User: The target is a secreted protein from Streptomyces: MHARTTICAVVLLLAATACAGPGHTDEPDARPKQATAKPVPAAGALKIGVGHHWSDTDTDGSHISGTTTVMGYTQPAKGATLSDDVTDVPHPVWATLDVRLCADATSTTVMASQTPWSLGFPDGTRGRAPLFSGSGVPKPEYPTGSAAVRPGSCLRGKITFAVERGTRPDQVIYDVESRDPVGWAVPAA

The starting design is a 64-residue minibinder: MKKYSKEPASLDEFIEVAKEYFERKGFIVTIKVLSKEGRHAAILVTLERDGKEKELELIGQLLN

Folding the sequences together gives this model.
């Protein structure tokens, strides 16, 4: 409990999702639109391989900054042997997202995890990675929990997603609450 | 409010989360610890439903 709270706060600073302060629920809009403000505008999507630079402040006030890059997307995943029971996605096909995070030389240590990552679909829905990892995920696996990336270093790995058979995302979304979401366009099959 | 996390704080929490998840899907769940090395834990989850049984090996990275 104690360590969870602390780590959640650290992850929140990087992701800002856990400490999604009440003020962030002010999607101002409230209007005629109902399920609005979800997707990253397609016009702003990056090409796979293009890095997104960001900067932030960690829970202890220290400066963190780095470049996050989607290196590739593969559907169906090569070598995935996960059970369908680890996801609520009906009739799942496994997919892998290959990502890299490089901490700036001027940053302090950056904590990396799978939490900010999701898939965006043409119908406006989003998919997250399954709650559990297992021996059947393609390697190397991007950290499922917080992993340290030292200043000037990079960390790269794969995140495994369940995608409903017959569907394909059009974006990979990196959504850290304290910052605007960023999308990379997923090429057509 | 609620966050998805693959990073349980402890082995006991990892087991509890797994048990709760599969029980909500209607399974009778039995869990056996396979290994714990540092912050890595592996568990064997036996799922039983409708007279059928299946085993899953799950891996968690623990916060501590």
């Amino acid at each position: 409990m104690h360590a969870r709270t602390t780590i959640c706060a650290v992850v929140l600073l990087l992701a800002a999702t856990a400490c999604a302060g009440p003020g962030h629920t002010d999607e101002p809009d409230a209007r005629p639109k109902q399920a609005t403000a979800k997707p990253v505008p397609a016009a702003g999507a990056l090409k796979i391989g293009v890095g997104h630079h960001w900067s932030d402040t960690d829970t202890d006030g220290s400066h963190i900054s780095g470049t996050t890059t989607v290196m590739g997307y593969t559907q169906p995943a090569k070598g995935a042997t996960l059970s369908d029971d680890v996801t609520d996605v009906p009739h799942p096909v496994w997919a892998t997202l290959d990502v890299r995070l490089c901490a700036d030389a001027t940053s302090t240590t950056v904590m990396a995890s799978q939490t900010p990552w999701s898939l965006g679909f043409p119908d406006g829905t989003r998919g997250r990675a399954p709650l559990f990892s297992g021996s059947g995920v393609p390697k190397p696996e991007y950290p499922t929990g917080s992993a340290a990336v030292r200043p000037g270093s990079c960390l790269r790995g794969k995140i495994t997603f369940a995608v409903e058979r017959g569907t394909r995302p059009d974006q990979v979304i990196y959504d850290v609450e304290s910052r605007d979401p960023v999308g990379w366009a997923v090429p057509a099959a | 409010m609620k966050k998805y996390s693959k990073e349980p704080a402890s082995l006991d929490e990892f087991i509890e989360v797994a048990k709760e998840y599969f029980e909500r899907k209607g399974f009778i769940v039995t869990i056996k610890v396979l290994s714990k090395e540092g912050r890595h834990a592996a568990i064997l989850v036996t799922l039983e439903r409708d007279g059928k049984e299946k085993e899953l090996e799950l891996i968690g990275q623990l916060l501590n």

Where do they meet?

Advisor: All structures and binding outcomes here are computer predictions rather than measurements. The site is mostly loops. The binder's first helix and third strand surround target Phe132, and that strand pairs with the backbone of target Ser133. Binder lysines form salt bridges with target Asp85 and Asp88, while binder Glu7, Arg39 and Gln61 reach the target loop from Thr144 to Ser146. Each variant is compared with the template, the best design so far.

User: What does I59T do?

Advisor: This variant is predicted to bind better and becomes the template. On the third strand, threonine keeps isoleucine's backbone pairing with target Ser133 and contact with Gly134. It adds a hydrogen bond to the Gly134 backbone, which plausibly explains the gain, though the pose also shifts.

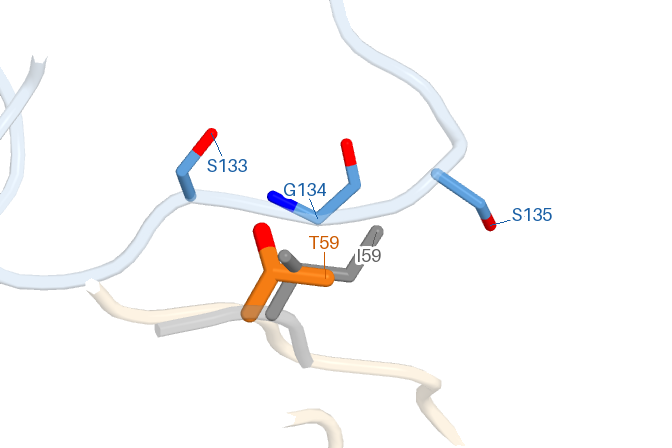
I59T beside target Ser133, Gly134 and Ser135, with the old side chain gray, the new one orange and target residues blue. Dashes in these pictures mark polar contacts in a single prediction; the text goes by what most predictions agree on, which may be fewer bonds.

User: And S5D with R39Y?

Advisor: The pair is predicted to bind worse and is dropped. Binder loop position 5 has no steady target contact either way, while Tyr39 loses arginine's hydrogen bond to the backbone of target Ser146. The binder moves, and either mutation could be responsible.

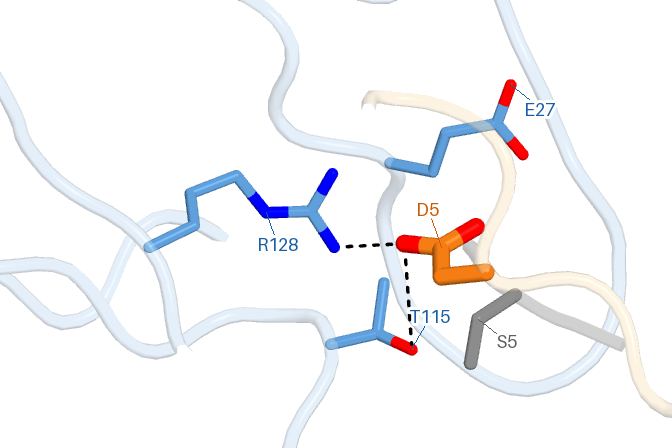
S5D, with target Glu27, Thr115 and Arg128.

User: How does L56I fare?

Advisor: It is predicted to bind better, so it joins the template. Leucine on the third strand touches target Ser83, and isoleucine reaches Val86 as well. Branching nearer the backbone may fit this surface more snugly. The adjusted pose also brings binder Tyr4 against target Leu131.

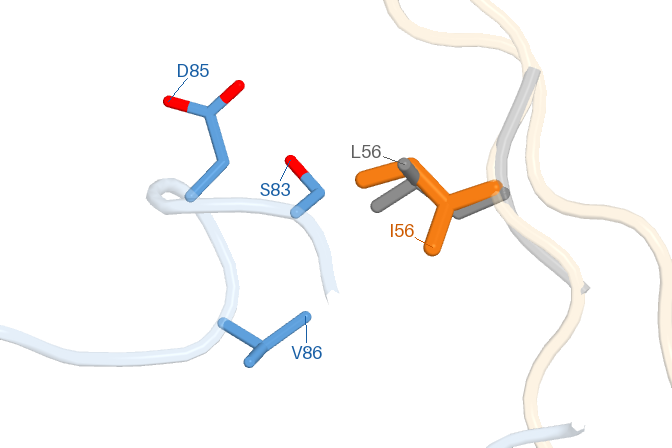
L56I near target Ser83, Asp85 and Val86.

User: What about E7F and E57T together?

Advisor: Predicted binding is far worse, and the template stays. In the binder's N-terminal loop, Glu7 hydrogen-bonds to target Ser146; phenylalanine's side chain cannot, and lies against target Thr144 instead. On the strand, Thr57 only grazes target Ser135, where glutamate rested. Binder Tyr4 and Lys6 also leave target Leu131, so the cause may be spread across several positions.

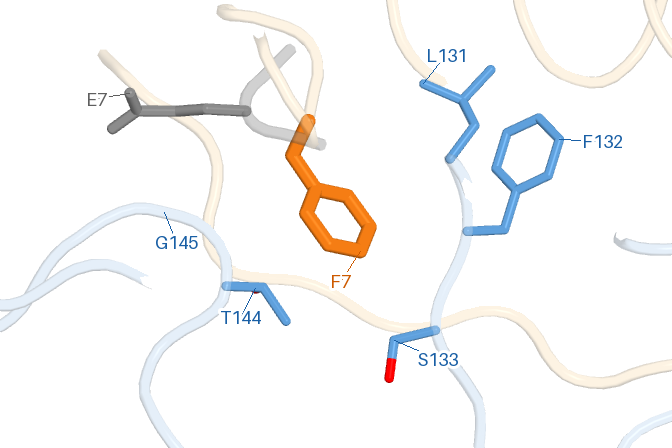
E7F with target Leu131, Phe132, Thr144 and Gly145, the old binder overlaid on the new pose.

User: What happens with L47I?

Advisor: The variant is predicted to bind about equally well and is not kept. On the second strand, isoleucine meets target Asp85 more fully than leucine does. However, binder Phe27 loses that aspartate and binder Ile56 loses target Val86, so the changes may cancel.

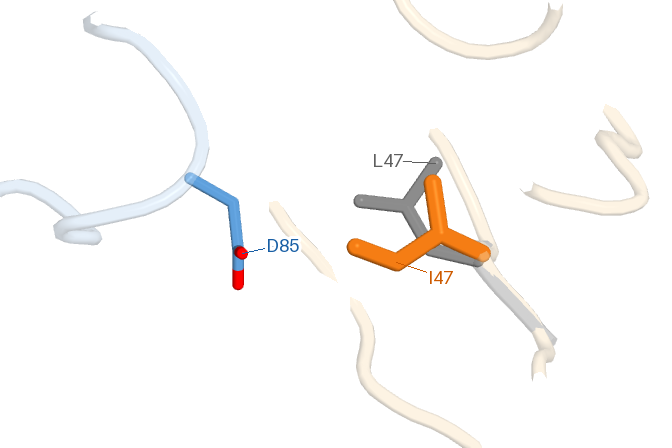
L47I beside target Asp85, the old binder overlaid on the new pose.

User: And Y4H with I56Q?

Advisor: This combination is predicted to bind far worse, so neither carries forward. His4 loses the tyrosine's contact with target Leu131. Gln56 still touches target Val86 and gains a hydrogen bond to the Ser83 backbone, but a polar amide may be a poor substitute beside valine. The two effects cannot be separated.

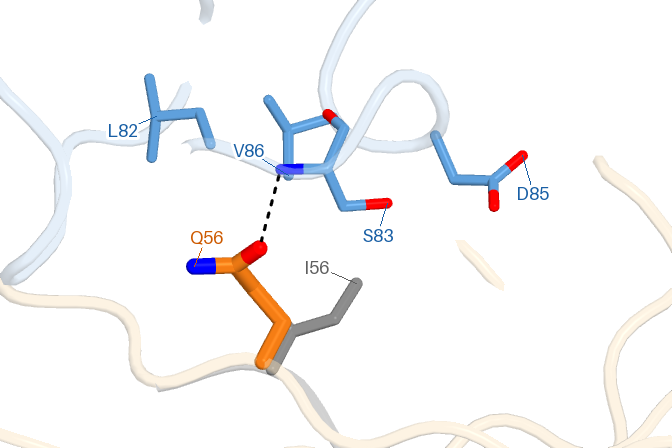
I56Q among target Leu82, Ser83, Asp85 and Val86.

User: What do P8W and E57D do?

Advisor: Together they are predicted to bind better, and both enter the template. Binder Pro8 has no steady partner, whereas tryptophan's broad ring lies against target Leu131 and Phe132. The shorter Asp57 turns a simple contact with target Ser135 into a hydrogen bond. Hydrophobic burial, the new bond or both could account for the gain.

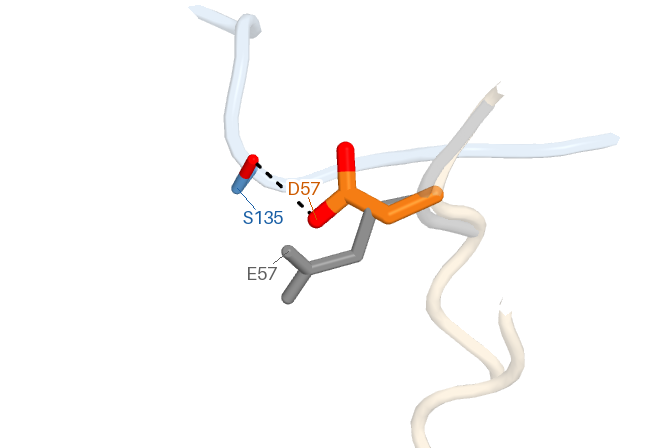
E57D beside target Ser135.

User: How about A18T?

Advisor: With this mutation the design is predicted to bind worse, so alanine stays. Either residue touches target Phe132 from the helix, but with threonine the pose shifts and binder Val17 loses that ring. The space probably suits a small side chain, and threonine is also less favorable in helices.

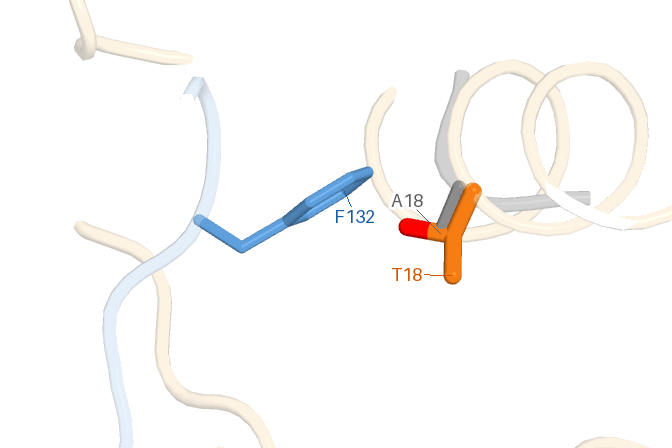
A18T beside target Phe132.

User: And Q61L?

Advisor: It is predicted to bind worse and is set aside. From the third strand, Gln61 hydrogen-bonds to the backbone of target Gly145 and Ser146. Leucine stays against Gly145 but cannot make those bonds, a likely cost. The binder's N-terminal contacts rearrange too.

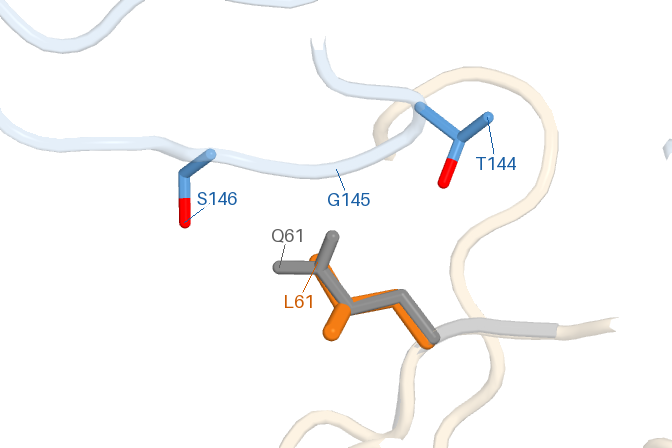
Q61L with target Thr144, Gly145 and Ser146, the old binder overlaid on the new pose.

User: What does D57F do?

Advisor: Predicted binding worsens, so Asp57 remains. Aspartate's hydrogen bond to target Ser135 gives way to a bond between the backbones, and binder Tyr4 and Lys6 lose some contacts as the pose moves. A short acidic side chain seems to suit this serine better than a bulky ring.

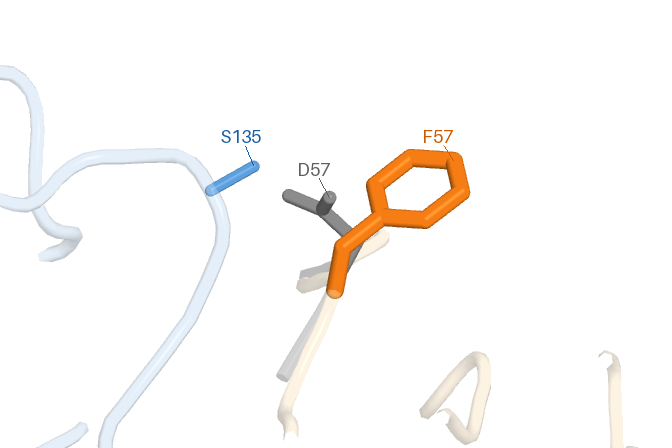
D57F beside target Ser135.

User: What about R39H?

Advisor: Predicted binding is essentially unchanged, and the template keeps arginine. Histidine gives up the hydrogen bond to the backbone of target Ser146, suggesting that it contributes little. Its loss alone is therefore unlikely to explain the result for S5D with R39Y.

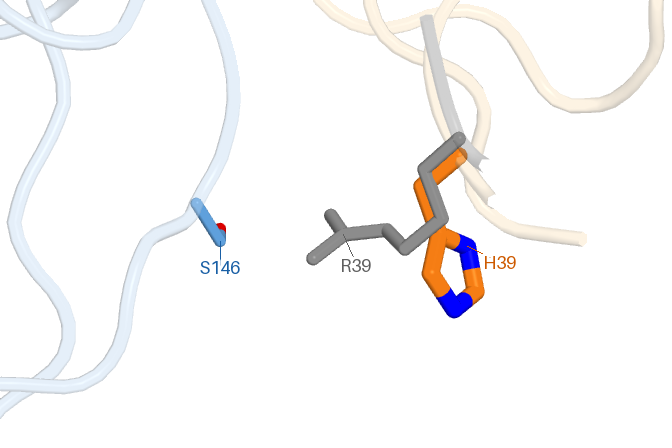
R39H near target Ser146.

User: And T59N?

Advisor: This variant is predicted to bind worse, leaving threonine in place. Asparagine preserves the pairing with target Ser133 but, like the original isoleucine, lacks the hydrogen bond to the Gly134 backbone. Polarity alone appears insufficient; the placement of threonine's hydroxyl probably matters.

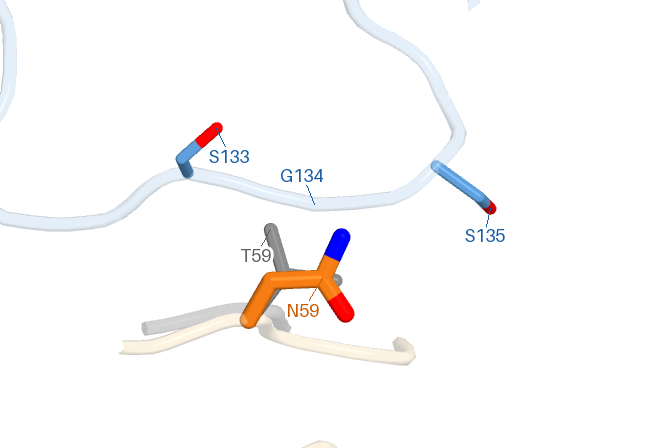
T59N beside target Ser133, Gly134 and Ser135.

User: How does K25L fare?

Advisor: The leucine variant is predicted to bind worse and is discarded. From the helix, Lys25 forms a salt bridge with target Asp88, hydrogen-bonds to the Thr87 backbone and leans on Asp85. Leucine merely brushes Asp85, suggesting that this acidic patch favors a long, positively charged partner.

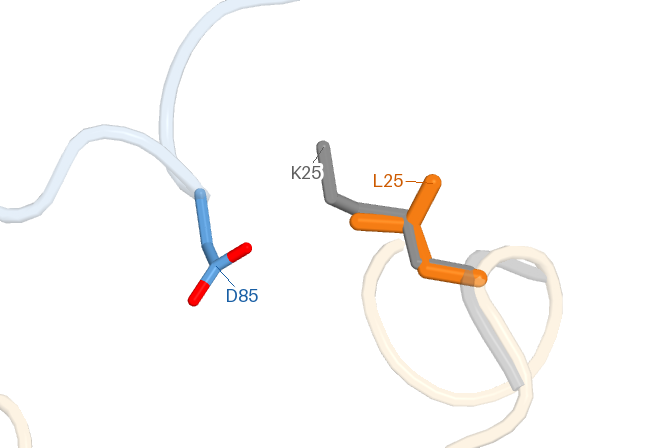
K25L near target Asp85, the old binder overlaid on the new pose.

User: What happens with F14S?

Advisor: It is predicted to bind far worse, so Phe14 stays. This helix residue rests its ring against target Phe132, while serine makes no steady target contact. Binder Tyr4, Lys6 and Glu7 also lose contacts, so the ring may both cover Phe132 and support the N-terminal loop.

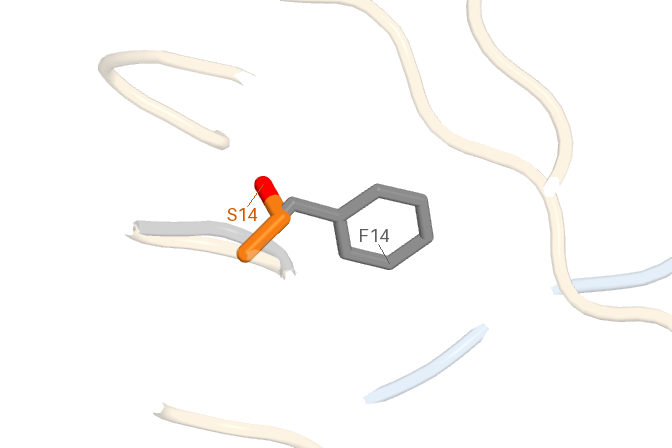
F14S, the old binder overlaid on the new pose, with no target residue close enough to draw.

User: And K6M with E7D?

Advisor: The pair is predicted to bind worse and is not adopted. Met6 keeps nonpolar contacts and adds target Phe132, but loses lysine's hydrogen bonds to target Gln114 and the Pro130 backbone. Asp7 still touches target Gly145 but no longer bonds to Ser146, perhaps for lack of reach. Either loss could matter.

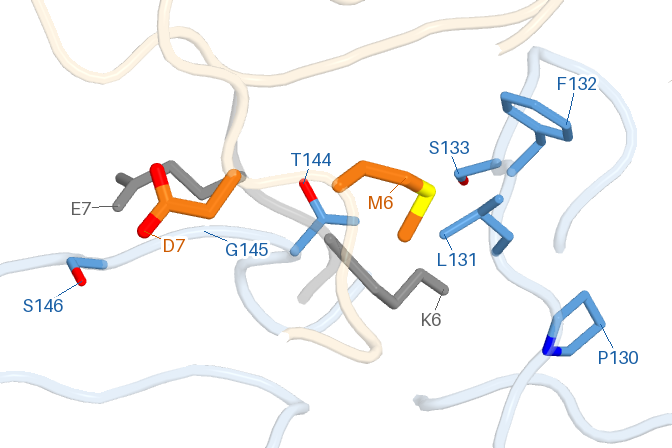
K6M and E7D, with target Pro130 to Ser133 and Thr144 to Ser146.

User: What about Y4M with L58Q?

Advisor: Worse binding is predicted, and the template is unchanged. Binder Tyr4 lies against target Thr115 and Arg128 and hydrogen-bonds to the Ala129 backbone; methionine only skims that region. Gln58 still meets target Phe132 from the strand, but puts a polar group beside the ring. Both mutations may contribute.

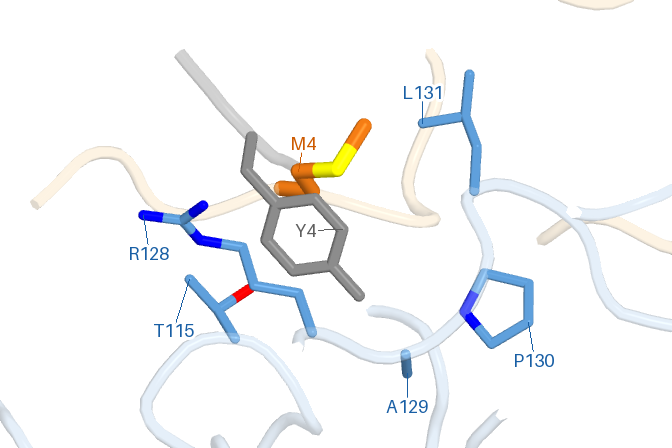
Y4M with target Thr115 and Arg128 to Leu131.

User: Which design is best overall?

Advisor: The one carrying P8W, L56I, E57D and I59T, which is predicted to bind far better than the start, with a confidently modelled interface: MKKYSKEWASLDEFIEVAKEYFERKGFIVTIKVLSKEGRHAAILVTLERDGKEKEIDLTGQLLN

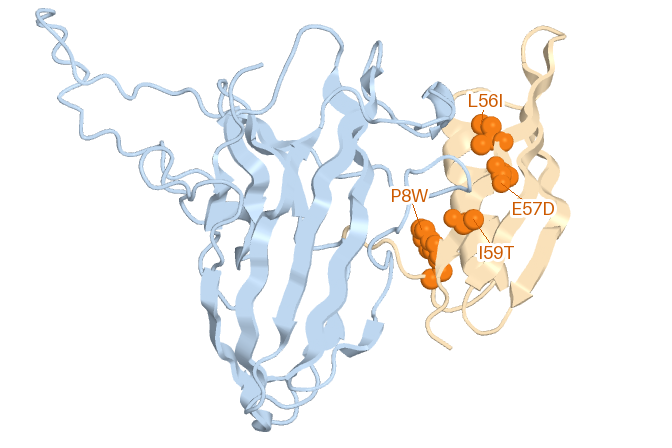
The final complex, target pale blue and binder pale orange, with side chains that differ from the start as orange spheres.

User: What does this target want from a binder?

Advisor: The predictions favor a hydrophobic cradle around target Phe132, with an aromatic ring at binder position 14 and a small residue at 18. Binder Val17, Tyr21, Leu58 and Trp8 complete it, though none is tested alone. Along the binder's strand, they favor Ile56 against target Val86, Asp57 bonding to target Ser135, and Thr59 bonding to the target backbone.

Around that center, they favor polar side chains with enough reach: binder Lys25 for target Asp88, and binder Gln61 for the backbone of target Gly145 and Ser146. Binder Tyr4, Lys6 and Glu7 also look useful, although that evidence comes from paired mutations. Binder position 39 tolerates histidine, and 47 isoleucine.

The predictions argue against removing the ring at binder position 14, crowding position 18, or replacing the hydrogen-bonding side chains at 25, 57, 59 and 61 with purely hydrophobic ones.